Side-chain edits in a minibinder against a bacterial GIY-YIG domain-containing protein

The target is a bacterial GIY-YIG domain-containing protein: MHRTFCVYIMASRRNGTLYIGVTNDIVRRAWEHREGAVEGFTRKHGIGHLVWFEVHDNIDAAITREKLIKEWQRAWKGRLIEETNPDWRDLWWDLTDQR

The starting minibinder is: MSLKEVVKALLSKALVGIPMNAESKEAIKEQLRSIISILNATKVLGVKRGSDLILAHESSSGKLRLLRMSAKSDEQLRGYVEALREMGFEVIEE

Computed backbone of the complex, before any changes:
């Protein structure tokens, strides 16, 4: 029906190590990070909590946004997260029936 | 308890949210459709509270969750509320 792209931020904990990415399936991607199934940086640093995401209907807009956020100072990334998620809660539980 | 009563009880908690980043009616509807799909929601109730639109939604297993969307302007909030209603969902005021 329509295309969905998300820019997202994973974190190890409040004010922890951050990872920014783009995906077309935020639930599956967040699960992969949580389970450590994603090779590389996030597995190495235990980055498994989805703390922020933003929905786009255009892949180019999502990629442009991702690149901008990646270049931001850490404090600005933290402020972005806290605008919608002041307690840095793992959004996984808000998106799924997982128990 | 009814859905509205459960939602009212949960509104006292700090809610997690996602950004409102669409402006046109069609872009807003597209974004809301995407969000509802991501949530895998079977029922959705909108709750307008201050500058927020809160999506109260039930999963297929009956679990109730709340997702907050905060508007940057009254015009943006009105656009999302109107779009949600046009999509067939009830929006209540708090």

All structures and binding outcomes here come from computation, not from measurement.

The first trial combines N21K and I38M, and is predicted to be strongly damaging. In the starting binder, loop residue Asn21 rests against target Glu54 and hydrogen-bonds to the backbone of target Val55, while Ile38 in helix 2 meets the target's hydrophobic Ile26 and Leu95. The variant cannot be placed reliably on the target, and either edit could be responsible.

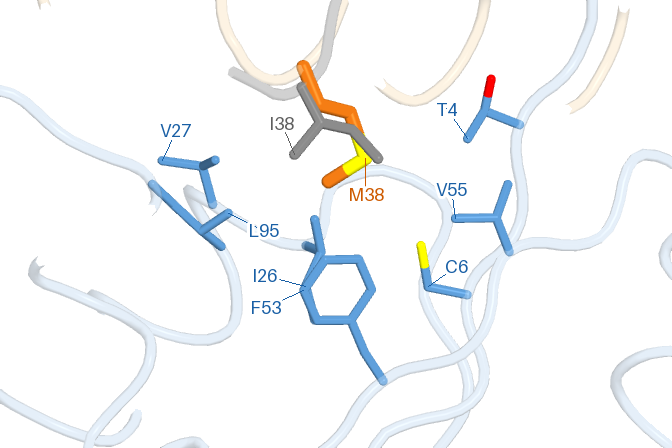
I38M overlaid on the earlier pose, with the old side chain gray, the new one orange and target residues, including Ile26 and Leu95, blue. Only one of the repeated predictions is pictured each time, with dashes for its possible hydrogen bonds; only those that persist from model to model count as bonds in the text.

P19I, in strand 1, is predicted to be highly deleterious. The binder's Pro19 nestles against target Trp52, Glu54 and Thr84, and with isoleucine there is no dependable model of the complex. Proline restrains the backbone and offers a compact ring that suits an aromatic neighbour, so shape probably matters more here than hydrophobicity alone.

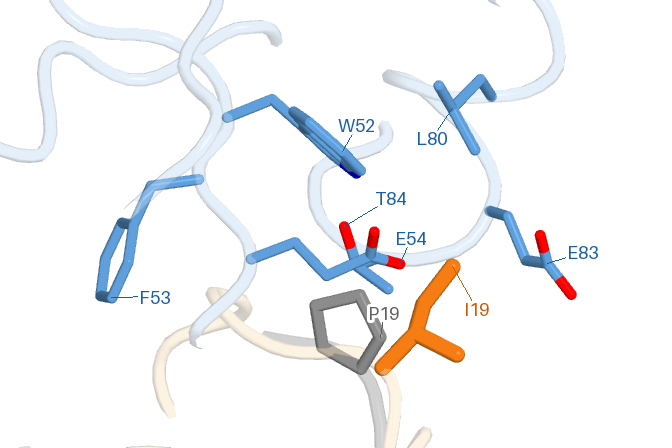
P19I beside target Trp52, Glu54 and Thr84.

The loop edit V16T is predicted to be damaging. Valine touches target Arg89, Leu91 and Asp94. Threonine keeps the Arg89 and Leu91 contacts, reaches target Asn85 and hydrogen-bonds to Asp94. That new bond may not repay the cost of taking a hydroxyl out of water and setting it beside a leucine.

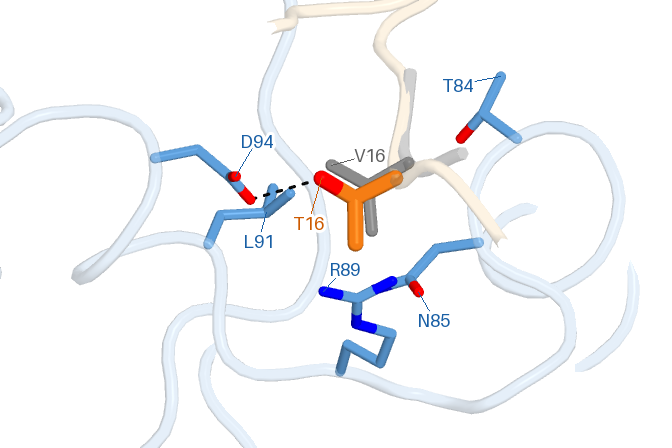
V16T among target Asn85, Arg89, Leu91 and Asp94.

Together, A14G and L67V are predicted to be severely deleterious. The binder's Ala14, in a loop, only grazes target Asp87 and Arg89, and its Leu67 in strand 4 has no lasting contact with the target. The contacts do not explain why the variant lacks a credible binding mode, though a looser loop or altered internal packing is possible.

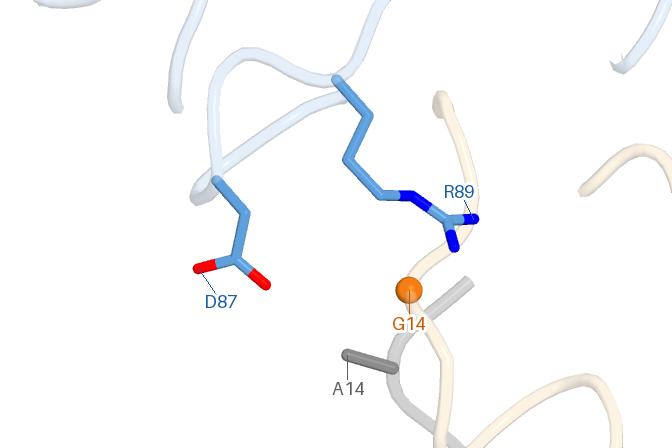
A14G overlaid on the earlier pose, near target Asp87 and Arg89.

Pairing A14L with R65I is predicted to be very damaging, and leaves the binder's placement uncertain. While Ala14 is peripheral, the binder's Arg65 in strand 4 hydrogen-bonds to the target backbone at Trp93 and Thr96, lies against Asp94 and forms a salt bridge with Asp97. An isoleucine side chain can make none of those polar interactions, but this trial cannot separate the edits.

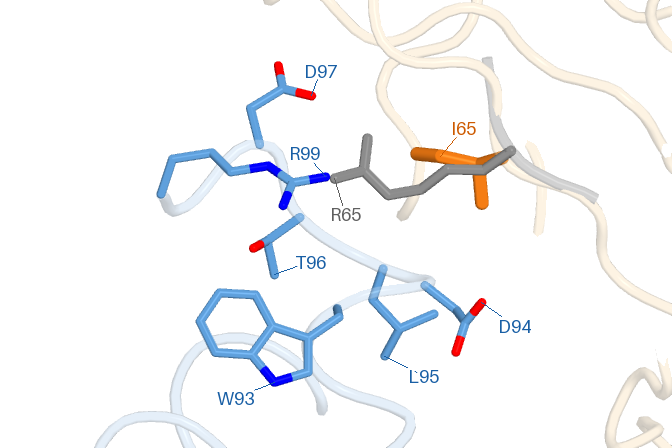
R65I overlaid on the earlier pose, facing target Trp93, Thr96 and Asp97.

K63R, in strand 4, is predicted to be neutral. Lysine hydrogen-bonds to the backbone of target Asp97 and leans on target Arg99. Arginine bonds to the backbone of target Gln98 instead, and binder Ser34 loses its bond to target His2. Both side chains put a positive charge near Arg99, which may be why little changes. The edit is not kept.

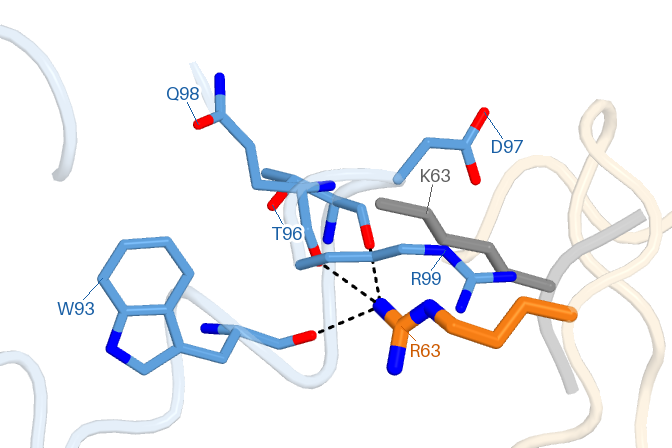
K63R alongside target Asp97, Gln98 and Arg99.

On its own, R65I is predicted to be strongly deleterious. No convincing complex forms in the model, so this edit is enough to do the harm without A14L. The likely reason is that a short, branched hydrocarbon cannot replace arginine's bonds to the target's Trp93 and Thr96 backbone or its pairing with Asp97.

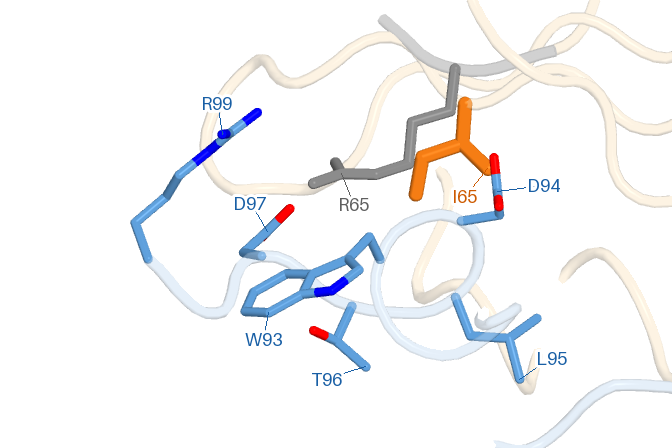
R65I overlaid on the earlier pose, with target Trp93, Asp94, Thr96 and Asp97.

L15F with R65K is predicted to be severely damaging, with no trustworthy bound arrangement. The binder's loop residue Leu15 only brushes target Thr84 and Arg89. A phenyl ring there might crowd the loop, while lysine at binder position 65 keeps the charge but has fewer hydrogen-bond donors than arginine. Neither effect is isolated.

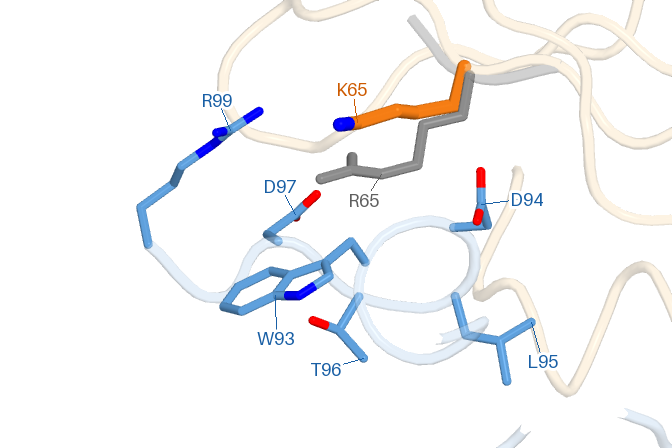
R65K overlaid on the earlier pose, near target Trp93, Thr96 and Asp97.

S59T with R65K is predicted to be beneficial, and this variant replaces the start as the best design so far. In binder strand 3, Thr59 keeps serine's hydrogen bond to target Asp97 and adds packing against it, while binder Ser61 gains a backbone hydrogen bond to the same residue. Lys65 still bonds to the target backbone at Trp93 and Thr96, though it gives up the salt bridge and the Asp94 contact. A closer grip on Asp97 may explain the gain, but neither edit can take sole credit. Lysine is evidently acceptable in this setting, suggesting that the previous result reflects L15F or the absence of Thr59.

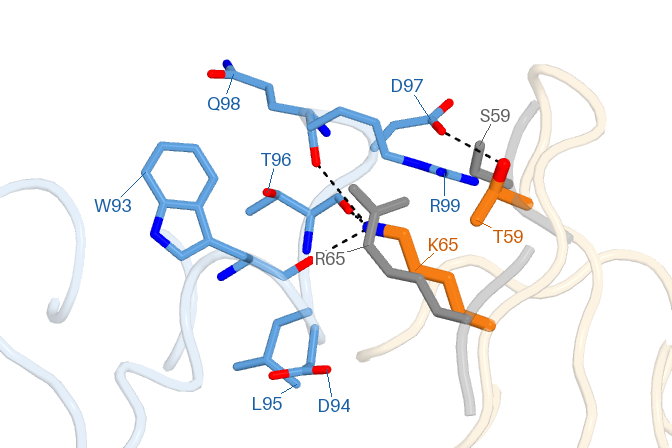
S59T and R65K with target Trp93, Thr96 and Asp97.

On that background, K63H is predicted to be deleterious. Histidine keeps lysine's contact with target Arg99 and adds a hydrogen bond to target Asp97, so the contacts alone do not account for the drop. Since arginine was tolerated, a long, positive side chain may suit this spot better than a shorter, mostly uncharged ring.

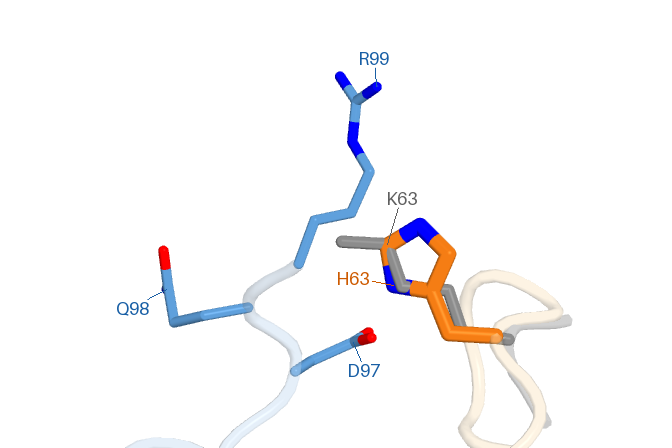
K63H next to target Asp97, Gln98 and Arg99.

The loop edit S60K is predicted to be advantageous and is carried forward. Serine hydrogen-bonds to target Asp97, whereas lysine hardly reaches it. Elsewhere, however, binder Lys63 gains a salt bridge with Asp97, and binder Lys65 gains a hydrogen bond to the backbone of target Arg99. The benefit may be indirect, coming from a small rearrangement and extra positive charge near the aspartate.

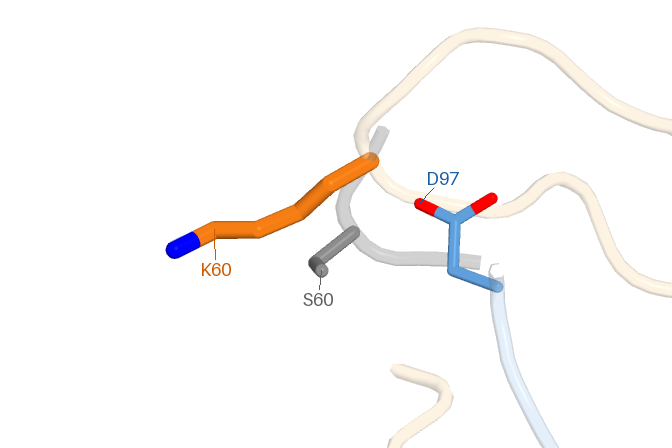
S60K near target Asp97.

Combining S34Y and S61K is predicted to be highly damaging. In binder helix 2, Ser34 hydrogen-bonds to target His2 and Thr4, and tyrosine trades those bonds for packing against target Thr4, Cys6, Ile26 and Val55. In the binder's loop, Lys61 keeps the backbone bond to target Asp97, but its side chain now bonds to that residue's backbone instead of its carboxylate.

Nearby, binder Gln31 loses its bond to target Val55, binder Ile38 leaves target Ile26, and binder Lys63 exchanges its salt bridge for a bond to the backbone of target Arg99. The larger side chains seem to make their contacts at their neighbours' expense, although the blame cannot be divided.

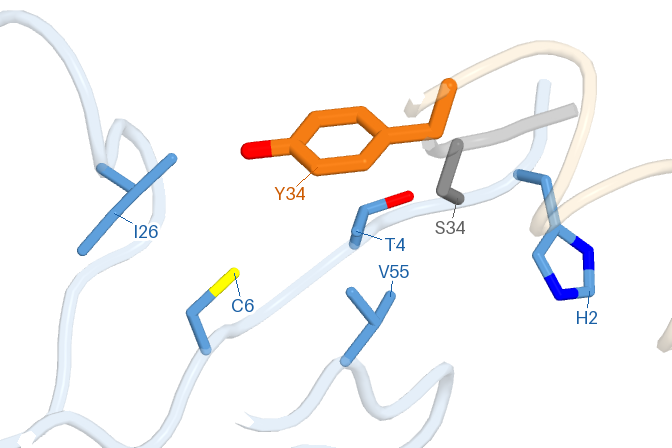
S34Y among target His2, Thr4, Cys6, Ile26 and Val55.

G17P and I18E, both in strand 1, are predicted to be strongly deleterious as a pair. The binder's Gly17 makes a backbone-to-backbone hydrogen bond with target Thr84, and its Ile18 sits against target Phe53. The variant has no well-defined position on the target. Proline lacks an amide hydrogen and glutamate brings charge to an aromatic surface, so either could plausibly disrupt this strand's fit.

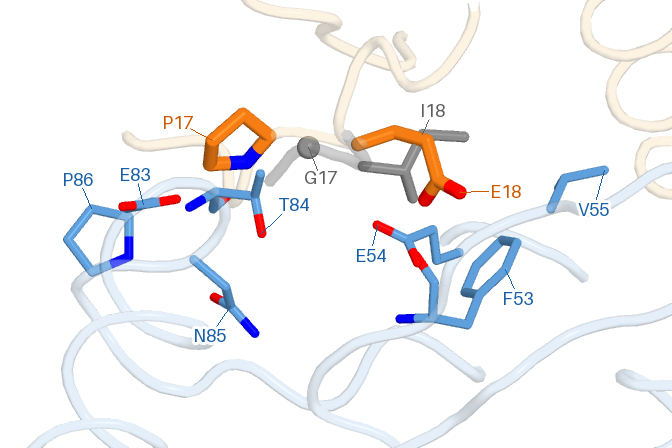
G17P and I18E overlaid on the earlier pose, by target Phe53 and Thr84.

The trial of K63N with K65W is predicted to be very damaging and yields no reliable complex. Beforehand, binder Lys63 pairs with target Asp97 and touches Arg99, while binder Lys65 bonds to the target backbone at Trp93 and Arg99. Removing both charges and adding a bulky indole probably suits this polar stretch poorly.

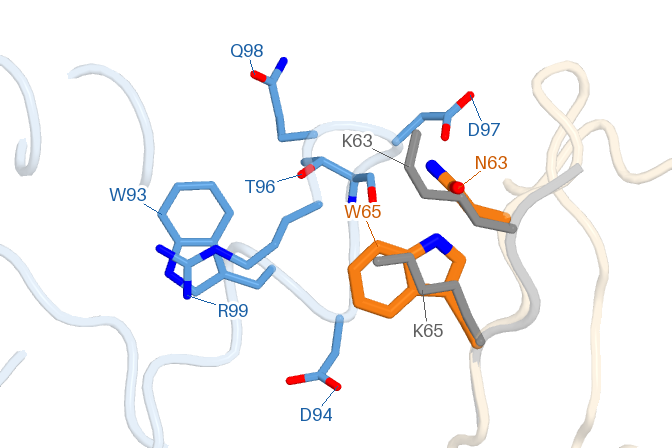
K63N and K65W overlaid on the earlier pose, with target Trp93, Asp97 and Arg99.

K72E is predicted to be severely deleterious, leaving the binding mode unresolved. The binder's Lys72 lies in a loop with no persistent target contact, so direct contacts offer no explanation. Longer-range repulsion from acidic target residues such as Glu83 is one possibility.

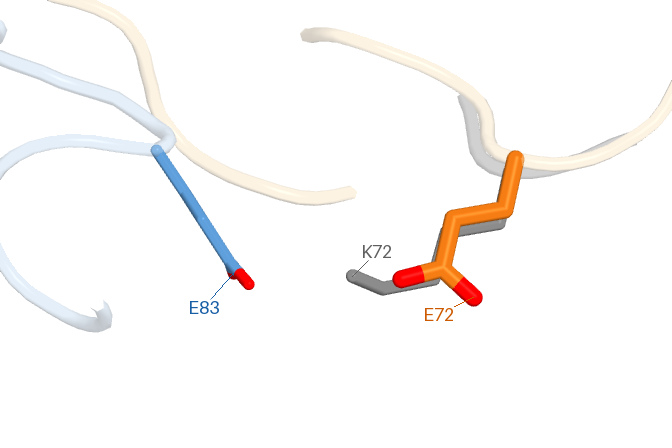
K72E overlaid on the earlier pose, with target Glu83.

S61D is predicted to be strongly damaging. The binder's Ser61 holds target Asp97 through both its backbone and its hydroxyl, and with aspartate the model finds no secure fit. Replacing a hydrogen-bond donor with a carboxylate likely repels the very group this loop surrounds.

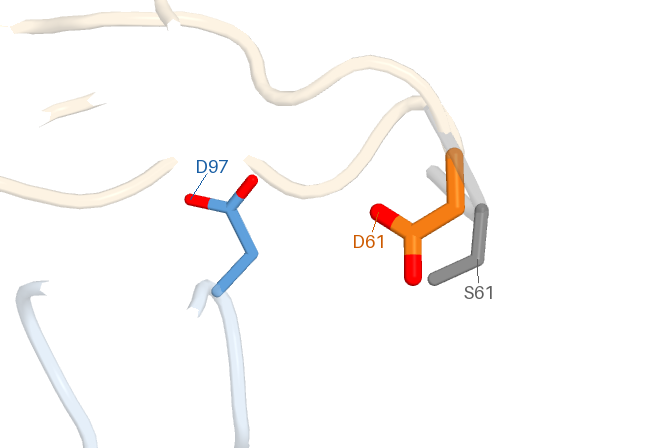
S61D beside target Asp97.

G17M is predicted to be highly deleterious. Glycine bonds to the backbone of target Thr84, whereas the methionine variant cannot be positioned with confidence. Such a close approach may leave no room for a side chain, or may need backbone angles that favor glycine. Either reading also fits the earlier variant containing G17P.

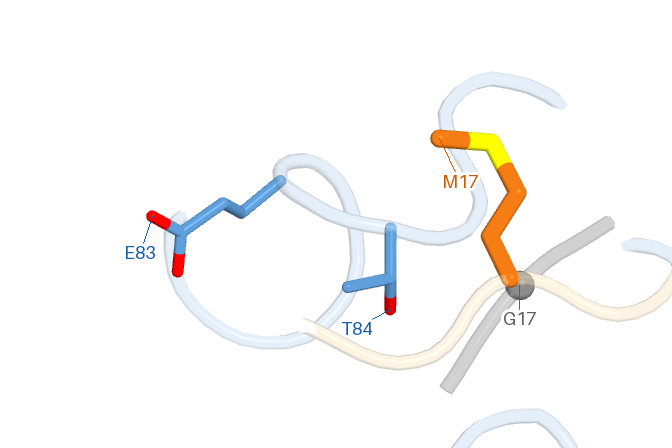
G17M next to target Glu83 and Thr84.

V16A is predicted to be beneficial and is kept. Alanine retains the contacts with target Arg89 and Leu91 and drops the one with Asp94, while binder Gly17 gains a further backbone hydrogen bond to target Thr84. The smaller side chain may let the adjoining strand settle closer. That would also fit the result for threonine, which keeps valine's bulk and adds polarity.

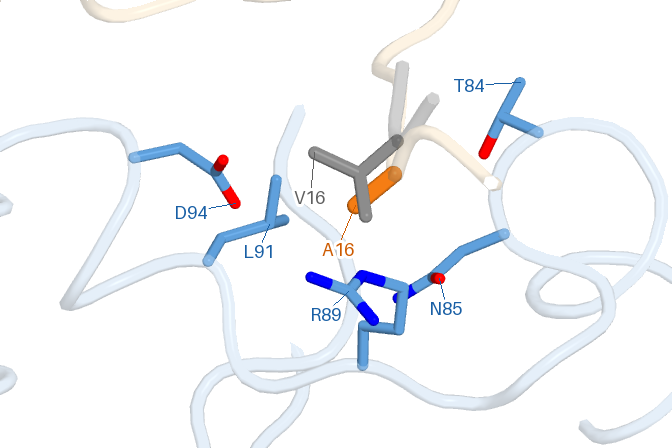
V16A with target Thr84, Arg89, Leu91 and Asp94.

The best design overall carries V16A, S59T, S60K and R65K, a set predicted to be strongly advantageous relative to the start: MSLKEVVKALLSKALAGIPMNAESKEAIKEQLRSIISILNATKVLGVKRGSDLILAHETKSGKLKLLRMSAKSDEQLRGYVEALREMGFEVIEE

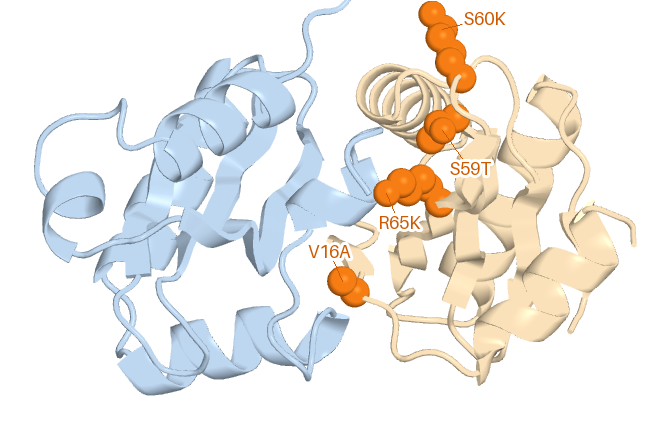
The whole final complex, with the target pale blue, the binder pale orange and side chains that differ from the start as orange spheres.

The predictions favor a binder that fits closely around its first strand. That means a small nonpolar Ala16 against target Arg89 and Leu91, Gly17 bonded to target Thr84, a hydrophobic Ile18 on target Phe53 and Leu91, and Pro19 against target Trp52. In the modelled complex, binder Asn21 and Gln31 bond to the backbone of target Val55, and the small, polar Ser34 bonds to target Thr4. The binder's Ile35, Ile38 and Leu39 cover the patch formed by target Val55, Ile26 and Leu95. Binder positions 18 and 21 and those in helix 2 are never edited alone, so their preferences are less certain.

Around target Asp97, the predictions favor hydrogen-bond donors and positive charge: small hydroxyl side chains at binder positions 59 and 61, lysine at 60, and long, positive side chains at 63 and 65 that can reach the target backbone. They disfavor acidic residues at binder positions 61 and 72, hydrophobic ones at 65, histidine at 63, threonine at 16, and replacing Gly17 or Pro19. An added contact is not enough to make an edit favorable, and the predicted gains all come with new polar interactions at neighbouring binder residues.